Engineer: The target is copper resistance protein NlpE from Gammaproteobacteria: MSGYRLATTLMMTLLISACATVEPEPAPKQYGTWSGTLPCADCAGIETRLTLFAQPRTYVLEEAYKGKPEPIEHSGTWSLLPPENAMDLGRIVLTNEKGTVDRQFRRLPEGGLKMLGKDGKDIRSELNYTLERKRISD

The starting design is an antibody Fv: VH: EVQLVESGGGLVQPGGSLRLSCAASGFNFEVAGIHWVRQAPGKGLEWVASIDWVFGDTYYADSVKGRFTISADTSKNTAYLQMNSLRAEDTAVYYCARSPIDGGRPRDYLDYWGQGTLVTVSS VL: DIQMTQSPSSLSASVGDRVTITCRASQSISSKLAWYQQKPGKAPKLLIYSASSLQSGVPSRFSGSRSGTDFTLTISSLQPEDFATYYCQQSYSYPWTFGQGTKVEIK

Modelled complex:
Amino acid sequence: MSGYRLATTLMMTLLISACATVEPEPAPKQYGTWSGTLPCADCAGIETRLTLFAQPRTYVLEEAYKGKPEPIEHSGTWSLLPPENAMDLGRIVLTNEKGTVDRQFRRLPEGGLKMLGKDGKDIRSELNYTLERKRISD
Amino acid sequence: EVQLVESGGGLVQPGGSLRLSCAASGFNFEVAGIHWVRQAPGKGLEWVASIDWVFGDTYYADSVKGRFTISADTSKNTAYLQMNSLRAEDTAVYYCARSPIDGGRPRDYLDYWGQGTLVTVSS
Amino acid sequence: DIQMTQSPSSLSASVGDRVTITCRASQSISSKLAWYQQKPGKAPKLLIYSASSLQSGVPSRFSGSRSGTDFTLTISSLQPEDFATYYCQQSYSYPWTFGQGTKVEIK
């Protein structure tokens, strides 16, 4: 009984270890959340929310067209490119699951993200292409 | 409502120049790309040039590179096609058309078209 | 440059017929294909984008599909207003290119 209890405990430990080896990883910590309303050709705007996570570095980008019922969700990984000069705070690059650049953003002093073209060029527009930093609730 | 109105077509001699205009209403050029597509009499459609003003990108068909220049004036909501060194094979109806840019994502289909303006290059 | 080959060049059909028009790309273009309808003396009108998405206001008898580099426009029950010329267009890369057109005529 005791030897079988140790083997049973080992098997229960192995079952617990198997459950522990399968235990879900902790939810990735949010690195930040940004939102804004981006320009839309045929609607009042696209409510856009970007959530970045750390470890691993993943993103969720939600685009909700005003007047349409379902948001569109994009996901993948993100990286931070360093400043190119003293006036540059660096860029956040979103790469989708196919390995293609989804979007790029320039980091702003106030914590916002200004959208860039996929090639990293500035968008020349009087319209809003800036996502504002949001407080993470909890 | 979305409208595109071409103007500036006419008769011109070979080697001449012409400037086409595409006046837009019901949408802002900053949320759309503008494209020129031409159709020679009795023939099919041929893409000529595109501009995405917001990104500063322009594109041209090989047959017009170096001769045609696409541009836009966003304050007038108008695009232009400057056509230089015109040839008889440039004779066509010229349409302007738009493609939406939604949340900084350029689309690649032409959802609205103007009525066209005829350019005739003949001696 | 990507060549778009349409077939047939023309066809005759009766009201109520099922009509199928094919467009073949010379290389993979993903689903970056649109279909346009053009009536004499009029500008083209968008029917289908992204190979299979129906443009707003276009009747549901129009549909598009893709199999590899072959794209198909189908009119399930031809109506009198559908007699026109149809063009496919790829938007995968510049230069954007159109098929040569398919004229659908009454017979």
């Amino acid at each position: 009984m005791s030897g079988y209890r140790l083997a049973t405990t080992l098997m229960m430990t192995l079952l617990i270890s198997a459950c522990a080896t399968v235990e879900p990883e902790p939810a990735p910590k949010q690195y930040g959340t940004w939102s804004g309303t981006l320009p839309c050709a045929d609607c009042a705007g696209i409510e856009t929310r970007l959530t970045l996570f750390a470890q691993p570095r993943t993103y969720v980008l939600e685009e909700a067209y005003k007047g349409k019922p379902e948001p569109i969700e994009h996901s993948g990984t993100w990286s931070l490119l360093p400043p190119e000069n003293a006036m540059d705070l660096g860029r956040i690059v979103l790469t989708n699951e196919k390995g293609t650049v989804d979007r790029q953003f320039r980091r702003l002093p106030e914590g916002g993200l200004k959208m860039l073209g996929k090639d990293g060029k500035d968008i020349r527009s009087e319209l809003n292409y800036t996502l504002e930093r949001k407080r993470i609730s909890d | 409502e979305v409208q595109l109105v071409e103007s500036g077509g006419g008769l011109v001699q070979p080697g001449g120049s012409l400037r086409l205009s595409c006046a837009a209403s019901g949408f802002n050029f900053e949320v759309a790309g503008i494209h020129w597509v031409r159709q020679a009499p009795g023939k099919g459609l041929e893409w000529v040039a595109s501009i995405d003003w917001v990104f500063g990108d322009t594109y041209y068909a090989d047959s017009v590179k170096g001769r045609f220049t696409i541009s836009a004036d966003t304050s007038k909501n108008t695009a232009y096609l400057q056509m230089n060194s015109l040839r008889a094979e440039d004779t066509a109806v010229y349409y302007c058309a738009r493609s939406p840019i939604d949340g900084g994502r350029p689309r690649d289909y032409l959802d609205y078209w103007g009525q066209g303006t005829l350019v005739t290059v003949s001696s | 440059d990507i060549q778009m080959t349409q077939s047939p060049s023309s066809l005759s059909a009766s009201v109520g017929d099922r009509v199928t028009i094919t467009c073949r790309a010379s290389q993979s273009i993903s689903s970056k294909l649109a279909w346009y309808q053009q009536k004499p003396g009029k500008a083209p009108k968008l029917l289908i984008y992204s190979a299979s998405s129906l443009q707003s206001g276009v009747p549901s008898r129009f549909s598009g599909s893709r199999s590899g580099t072959d794209f198909t426009l189908t009119i399930s029950s031809l109506q009198p207003e559908d007699f026109a010329t149809y063009y496919c267009q790829q938007s995968y890369s510049y230069p954007w290119t159109f098929g040569q057109g398919t004229k659908v005529e009454i017979k």

How does it sit?

Analyst: Every structure and binding outcome here is computed, not measured. H: and L: mark the heavy and light chains, numbered sequentially; unprefixed residues are the target's.

CDR-H1 touches C40, A41 and the S125–L127 loop, while CDR-H2 lies against G117, I123 and R124. In CDR-H3, H:R98 forms a salt bridge with D42, H:R105 pairs with E63 and D102, and H:D102 and H:G103 hydrogen-bond to the backbone of A41 and P39.

Engineer: What do H:W53→L and H:V54→F do?

Analyst: The modelled interface deteriorates sharply. H:W53 only grazes R124, but H:V54 packs against I123 and shares a backbone hydrogen bond with R124. Phenylalanine may crowd that pairing, though the variant has no reliable pose to check.

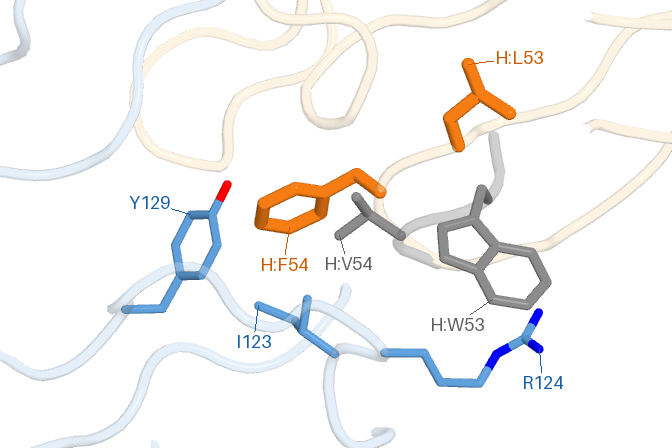
H:W53→L and H:V54→F near I123, R124 and Y129, with old side chains gray, new ones orange and target residues blue. Each close-up shows one of several predicted models, with close polar atoms joined by dashes; the text counts only contacts that most of the models share.

Engineer: And H:R98→K with H:P100→D?

Analyst: They are predicted to weaken binding greatly, leaving the placement uncertain. Lysine may not reproduce arginine's bridge to D42, and aspartate trades a rigid proline near A41 for negative charge beside an acidic loop.

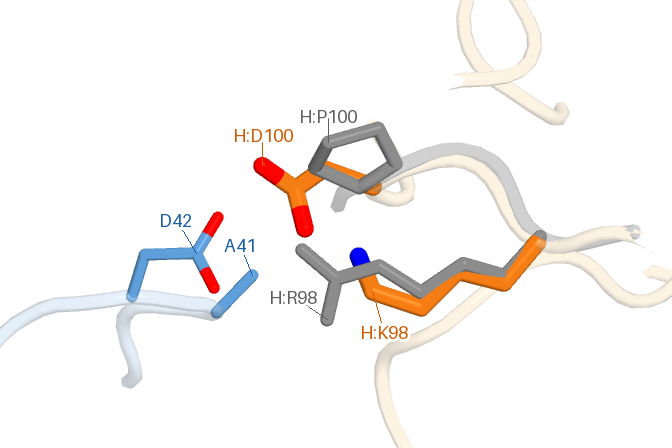
H:R98→K and H:P100→D near A41 and D42, overlaid on the parent's pose.

Engineer: What about H:F55→Y and H:D102→N?

Analyst: The modelled interface deteriorates badly. Tyrosine keeps phenylalanine's contact with G117 but loses I123. Asparagine retains the A41 and Y65 contacts and adds a hydrogen bond to D42, yet H:R98 loses its bridge there. The hydrogen bonds from H:G103 to R103 and H:R107 to Y65 also disappear, so small chemical changes seem to disturb a wider network.

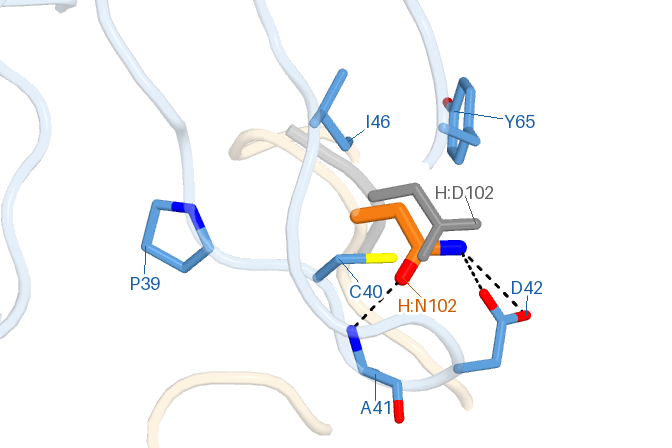
H:D102→N among A41, D42 and Y65.

Engineer: Next come H:E30→L, H:F55→Y and H:I101→M.

Analyst: Predicted binding weakens severely, and no dependable pose emerges. Leucine cannot make glutamate's hydrogen bonds to S125 and the E126 backbone, and tyrosine again brings a hydroxyl toward greasy I123. H:I101 only brushes P39 and A41, so methionine's part is unclear.

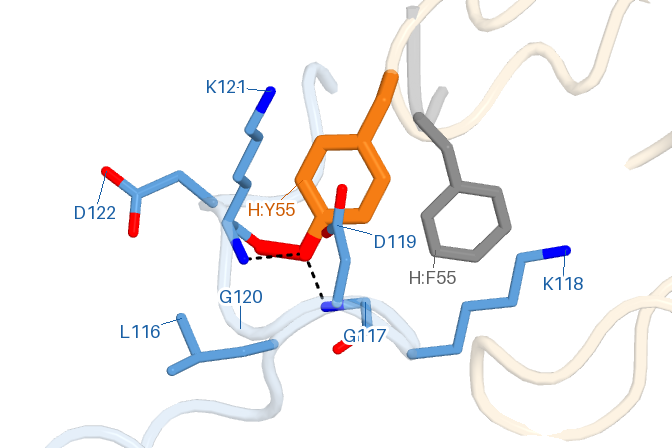
H:F55→Y beside G117, K118 and D119.

Engineer: How do H:R107→L and H:Y109→K fare?

Analyst: The modelled interface deteriorates. Leucine gives up arginine's hydrogen bond to Y65, while H:109 makes no lasting contact before or after. Elsewhere, H:E30 loses its bond to E126 and H:D57 approaches the similarly charged D119. No single cause stands out.

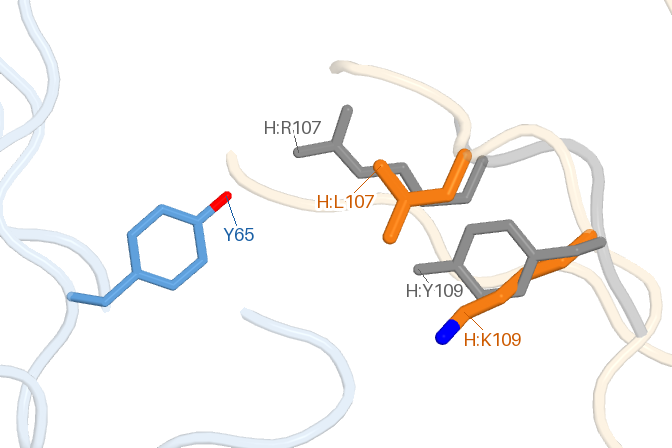
H:R107→L and H:Y109→K, with Y65.

Engineer: What happens with H:E30→I and H:W53→Y?

Analyst: Binding is predicted to weaken markedly, with no trustworthy pose. Isoleucine removes the carboxylate that bonds to S125 and E126, while tyrosine replaces a ring that scarcely meets R124.

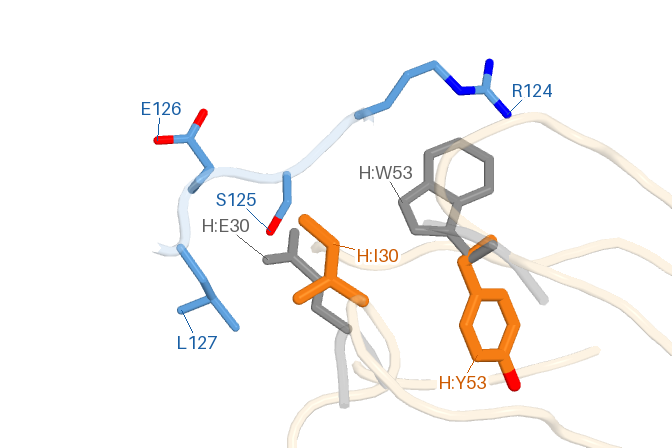
H:E30→I and H:W53→Y by R124–L127, overlaid on the parent's pose.

Engineer: And H:W53→Y with L:S30→Q?

Analyst: The modelled interface improves, and this becomes the parent sequence. Tyrosine packs against R124 and hydrogen-bonds to it through its own backbone, so the smaller ring may settle closer than tryptophan. L:30 has no persistent target contact either way. Tyrosine's presence here suggests that H:E30→I was the previous round's liability.

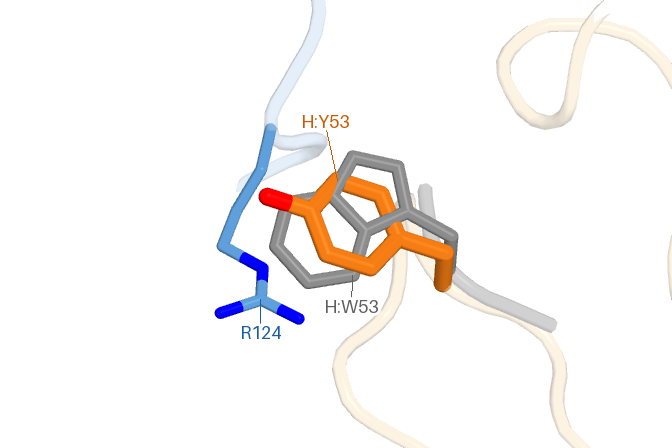
H:W53→Y beside R124.

Engineer: What of H:V54→I, H:I101→S and H:R105→Y?

Analyst: A large deterioration of the modelled interface follows, and the pose is unresolved. Tyrosine cannot form arginine's salt bridges with E63 and D102, a plausible cause. Isoleucine enlarges the side chain against I123 and R124, and serine shrinks a marginal contact, but their effects cannot be separated.

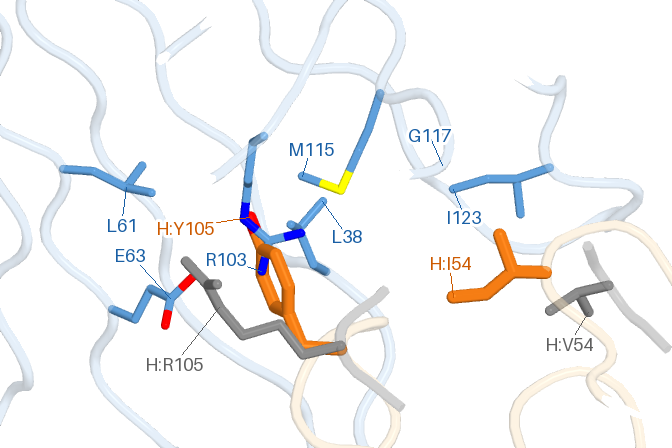
H:R105→Y and H:V54→I with E63, R103 and I123, overlaid on the parent's pose.

Engineer: Then H:F55→Y with H:G56→L?

Analyst: These are predicted to weaken binding substantially, without a credible pose. H:G56 lies just within reach of K121 and R124, and leucine may fit poorly there. However, tyrosine at H:55 is now common to several losing variants.

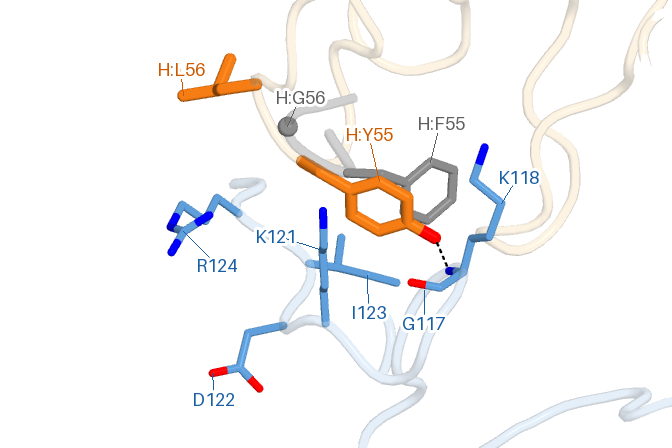
H:F55→Y and H:G56→L near G117, K121, I123 and R124.

Engineer: How about H:V31→L, H:D52→S and H:V54→I?

Analyst: The trio is predicted to strengthen binding and becomes the parent sequence. Valine at H:31 touches C40 and A41; the longer leucine spans P39, A41 and L127, plausibly covering more nonpolar surface. H:I54 keeps valine's packing and backbone bond, and H:52 stays out of steady contact. H:R105 gains packing on E63, while H:E30 loses packing on S125. The credit cannot be divided.

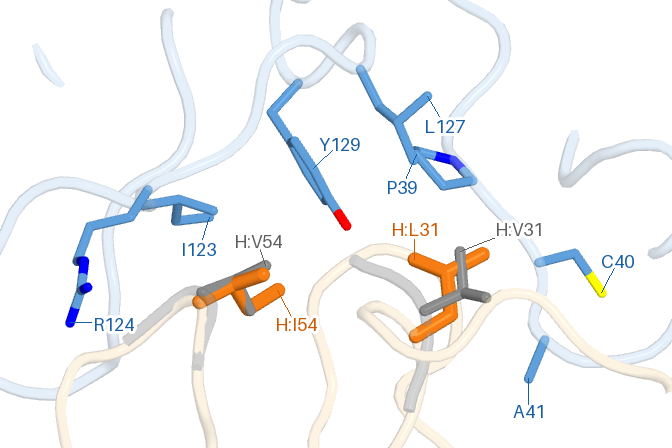
H:V31→L and H:V54→I among P39, A41, I123, R124 and L127.

Engineer: What follows from H:L31→M and H:R105→K?

Analyst: The modelled interface deteriorates steeply. Methionine keeps leucine's contacts and adds C40. Lysine loses arginine's bridges to E63 and D102, its packing and its hydrogen bond to target H74, leaving only an unfavorable closeness to R103. Positive charge alone seems insufficient without arginine's reach and flat guanidinium group.

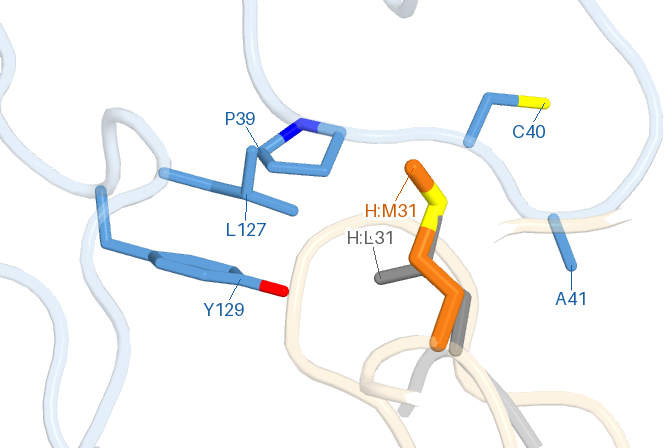
H:L31→M near P39, C40, A41 and L127.

Engineer: And H:G56→W with H:R107→K?

Analyst: Predicted binding strengthens, so both enter the parent sequence. Where glycine hardly touches the target, tryptophan packs against R124 and hydrogen-bonds to the D122 backbone. Its flat ring and NH donor offer what leucine lacks. Lysine only skims Y65, but H:D102 now bonds to that tyrosine, so arginine's bond appears replaceable. H:E30 stops packing on L127.

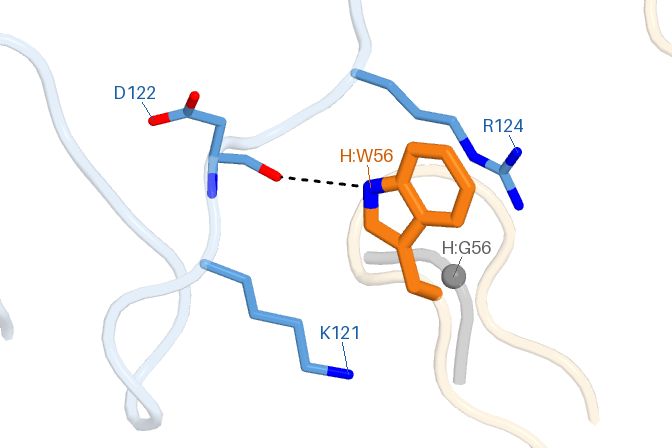
H:G56→W beside K121, D122 and R124.

Engineer: What do H:L31→A and H:G103→R give?

Analyst: Predicted binding weakens considerably, and the model finds no convincing placement. Alanine is probably too short to span P39 and L127. H:G103 bonds through its backbone to P39 and R103, a close approach that may leave no room for arginine.

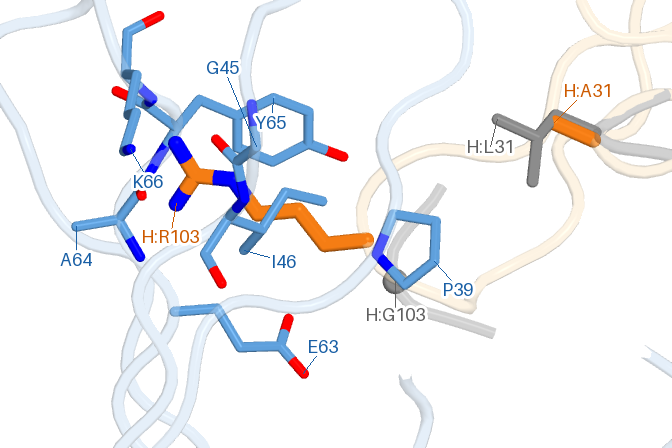
H:G103→R and H:L31→A with P39, I46, E63 and Y65, overlaid on the parent's pose.

Engineer: And H:I54→L, H:D102→E and H:R105→W?

Analyst: The modelled interface deteriorates drastically, with the pose in doubt. Leucine shifts the branching against I123, glutamate lengthens a side chain bonded to A41 and Y65, and tryptophan removes the charge facing E63 and D102. Any of these could contribute.

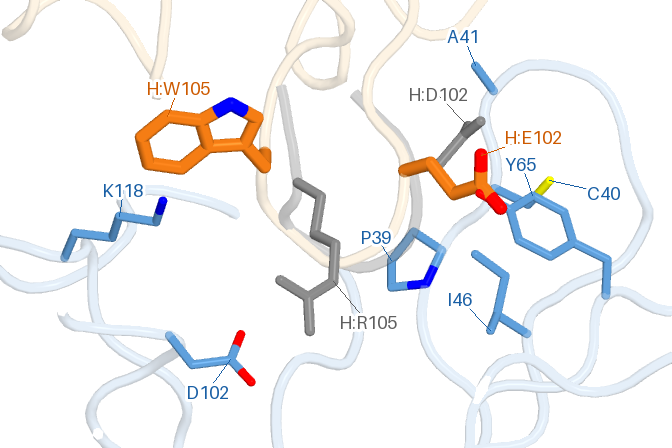
H:R105→W and H:D102→E with A41, Y65 and target D102, overlaid on the parent's pose.

Engineer: What about H:F55→W with H:D102→T?

Analyst: The pair is predicted to weaken binding heavily and yields no firm pose. Tryptophan may be too broad for phenylalanine's place against G117 and I123, and threonine lacks the carboxylate that bonds to A41 and Y65.

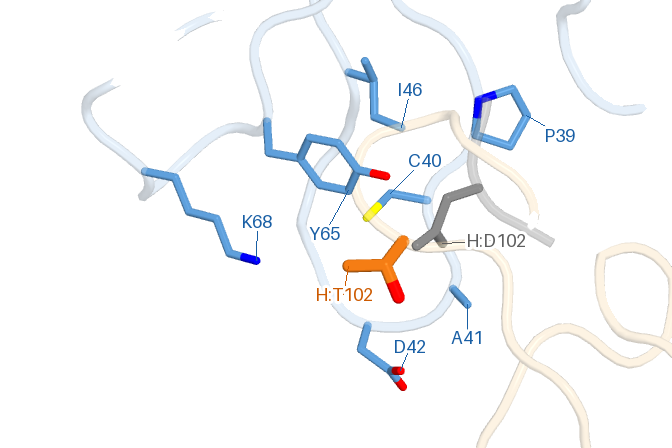
H:D102→T near A41, D42 and Y65, overlaid on the parent's pose.

Engineer: Which design comes out best?

Analyst: The one carrying H:V31→L, H:D52→S, H:W53→Y, H:V54→I, H:G56→W, H:R107→K and L:S30→Q. Its modelled interface improves greatly over the start, and the pose is predicted with confidence.

Its sequence is: VH: EVQLVESGGGLVQPGGSLRLSCAASGFNFELAGIHWVRQAPGKGLEWVASISYIFWDTYYADSVKGRFTISADTSKNTAYLQMNSLRAEDTAVYYCARSPIDGGRPKDYLDYWGQGTLVTVSS VL: DIQMTQSPSSLSASVGDRVTITCRASQSIQSKLAWYQQKPGKAPKLLIYSASSLQSGVPSRFSGSRSGTDFTLTISSLQPEDFATYYCQQSYSYPWTFGQGTKVEIK

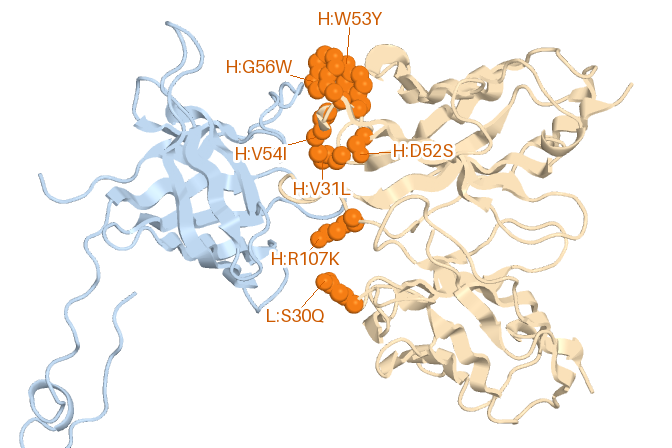
The final complex, with the target pale blue, the binder pale orange and side chains that differ from the start as orange spheres.

Engineer: So what does this target want from a binder?

Analyst: The predictions favor a heavy-chain interface combining packing with precise polar contacts. Along D122–R124, they favor aromatic H:Y53 and H:W56 against R124, and a beta-branched residue at H:54 that preserves the backbone pairing. H:F55 suits G117 and I123, and H:L31 suits the nonpolar patch of P39, A41 and L127.

On the polar side, they favor arginine at H:98 for D42 and at H:105 for E63 and D102, aspartate at H:102 for A41 and Y65, glycine at H:103 beside P39, and glutamate at H:30 for S125.

Avoid hydrophobic replacements at H:30, larger or more polar rings at H:55, bulk at H:103, and even conservative swaps at H:98, H:102 and H:105. Since every round combines replacements, these preferences for individual positions remain inferences.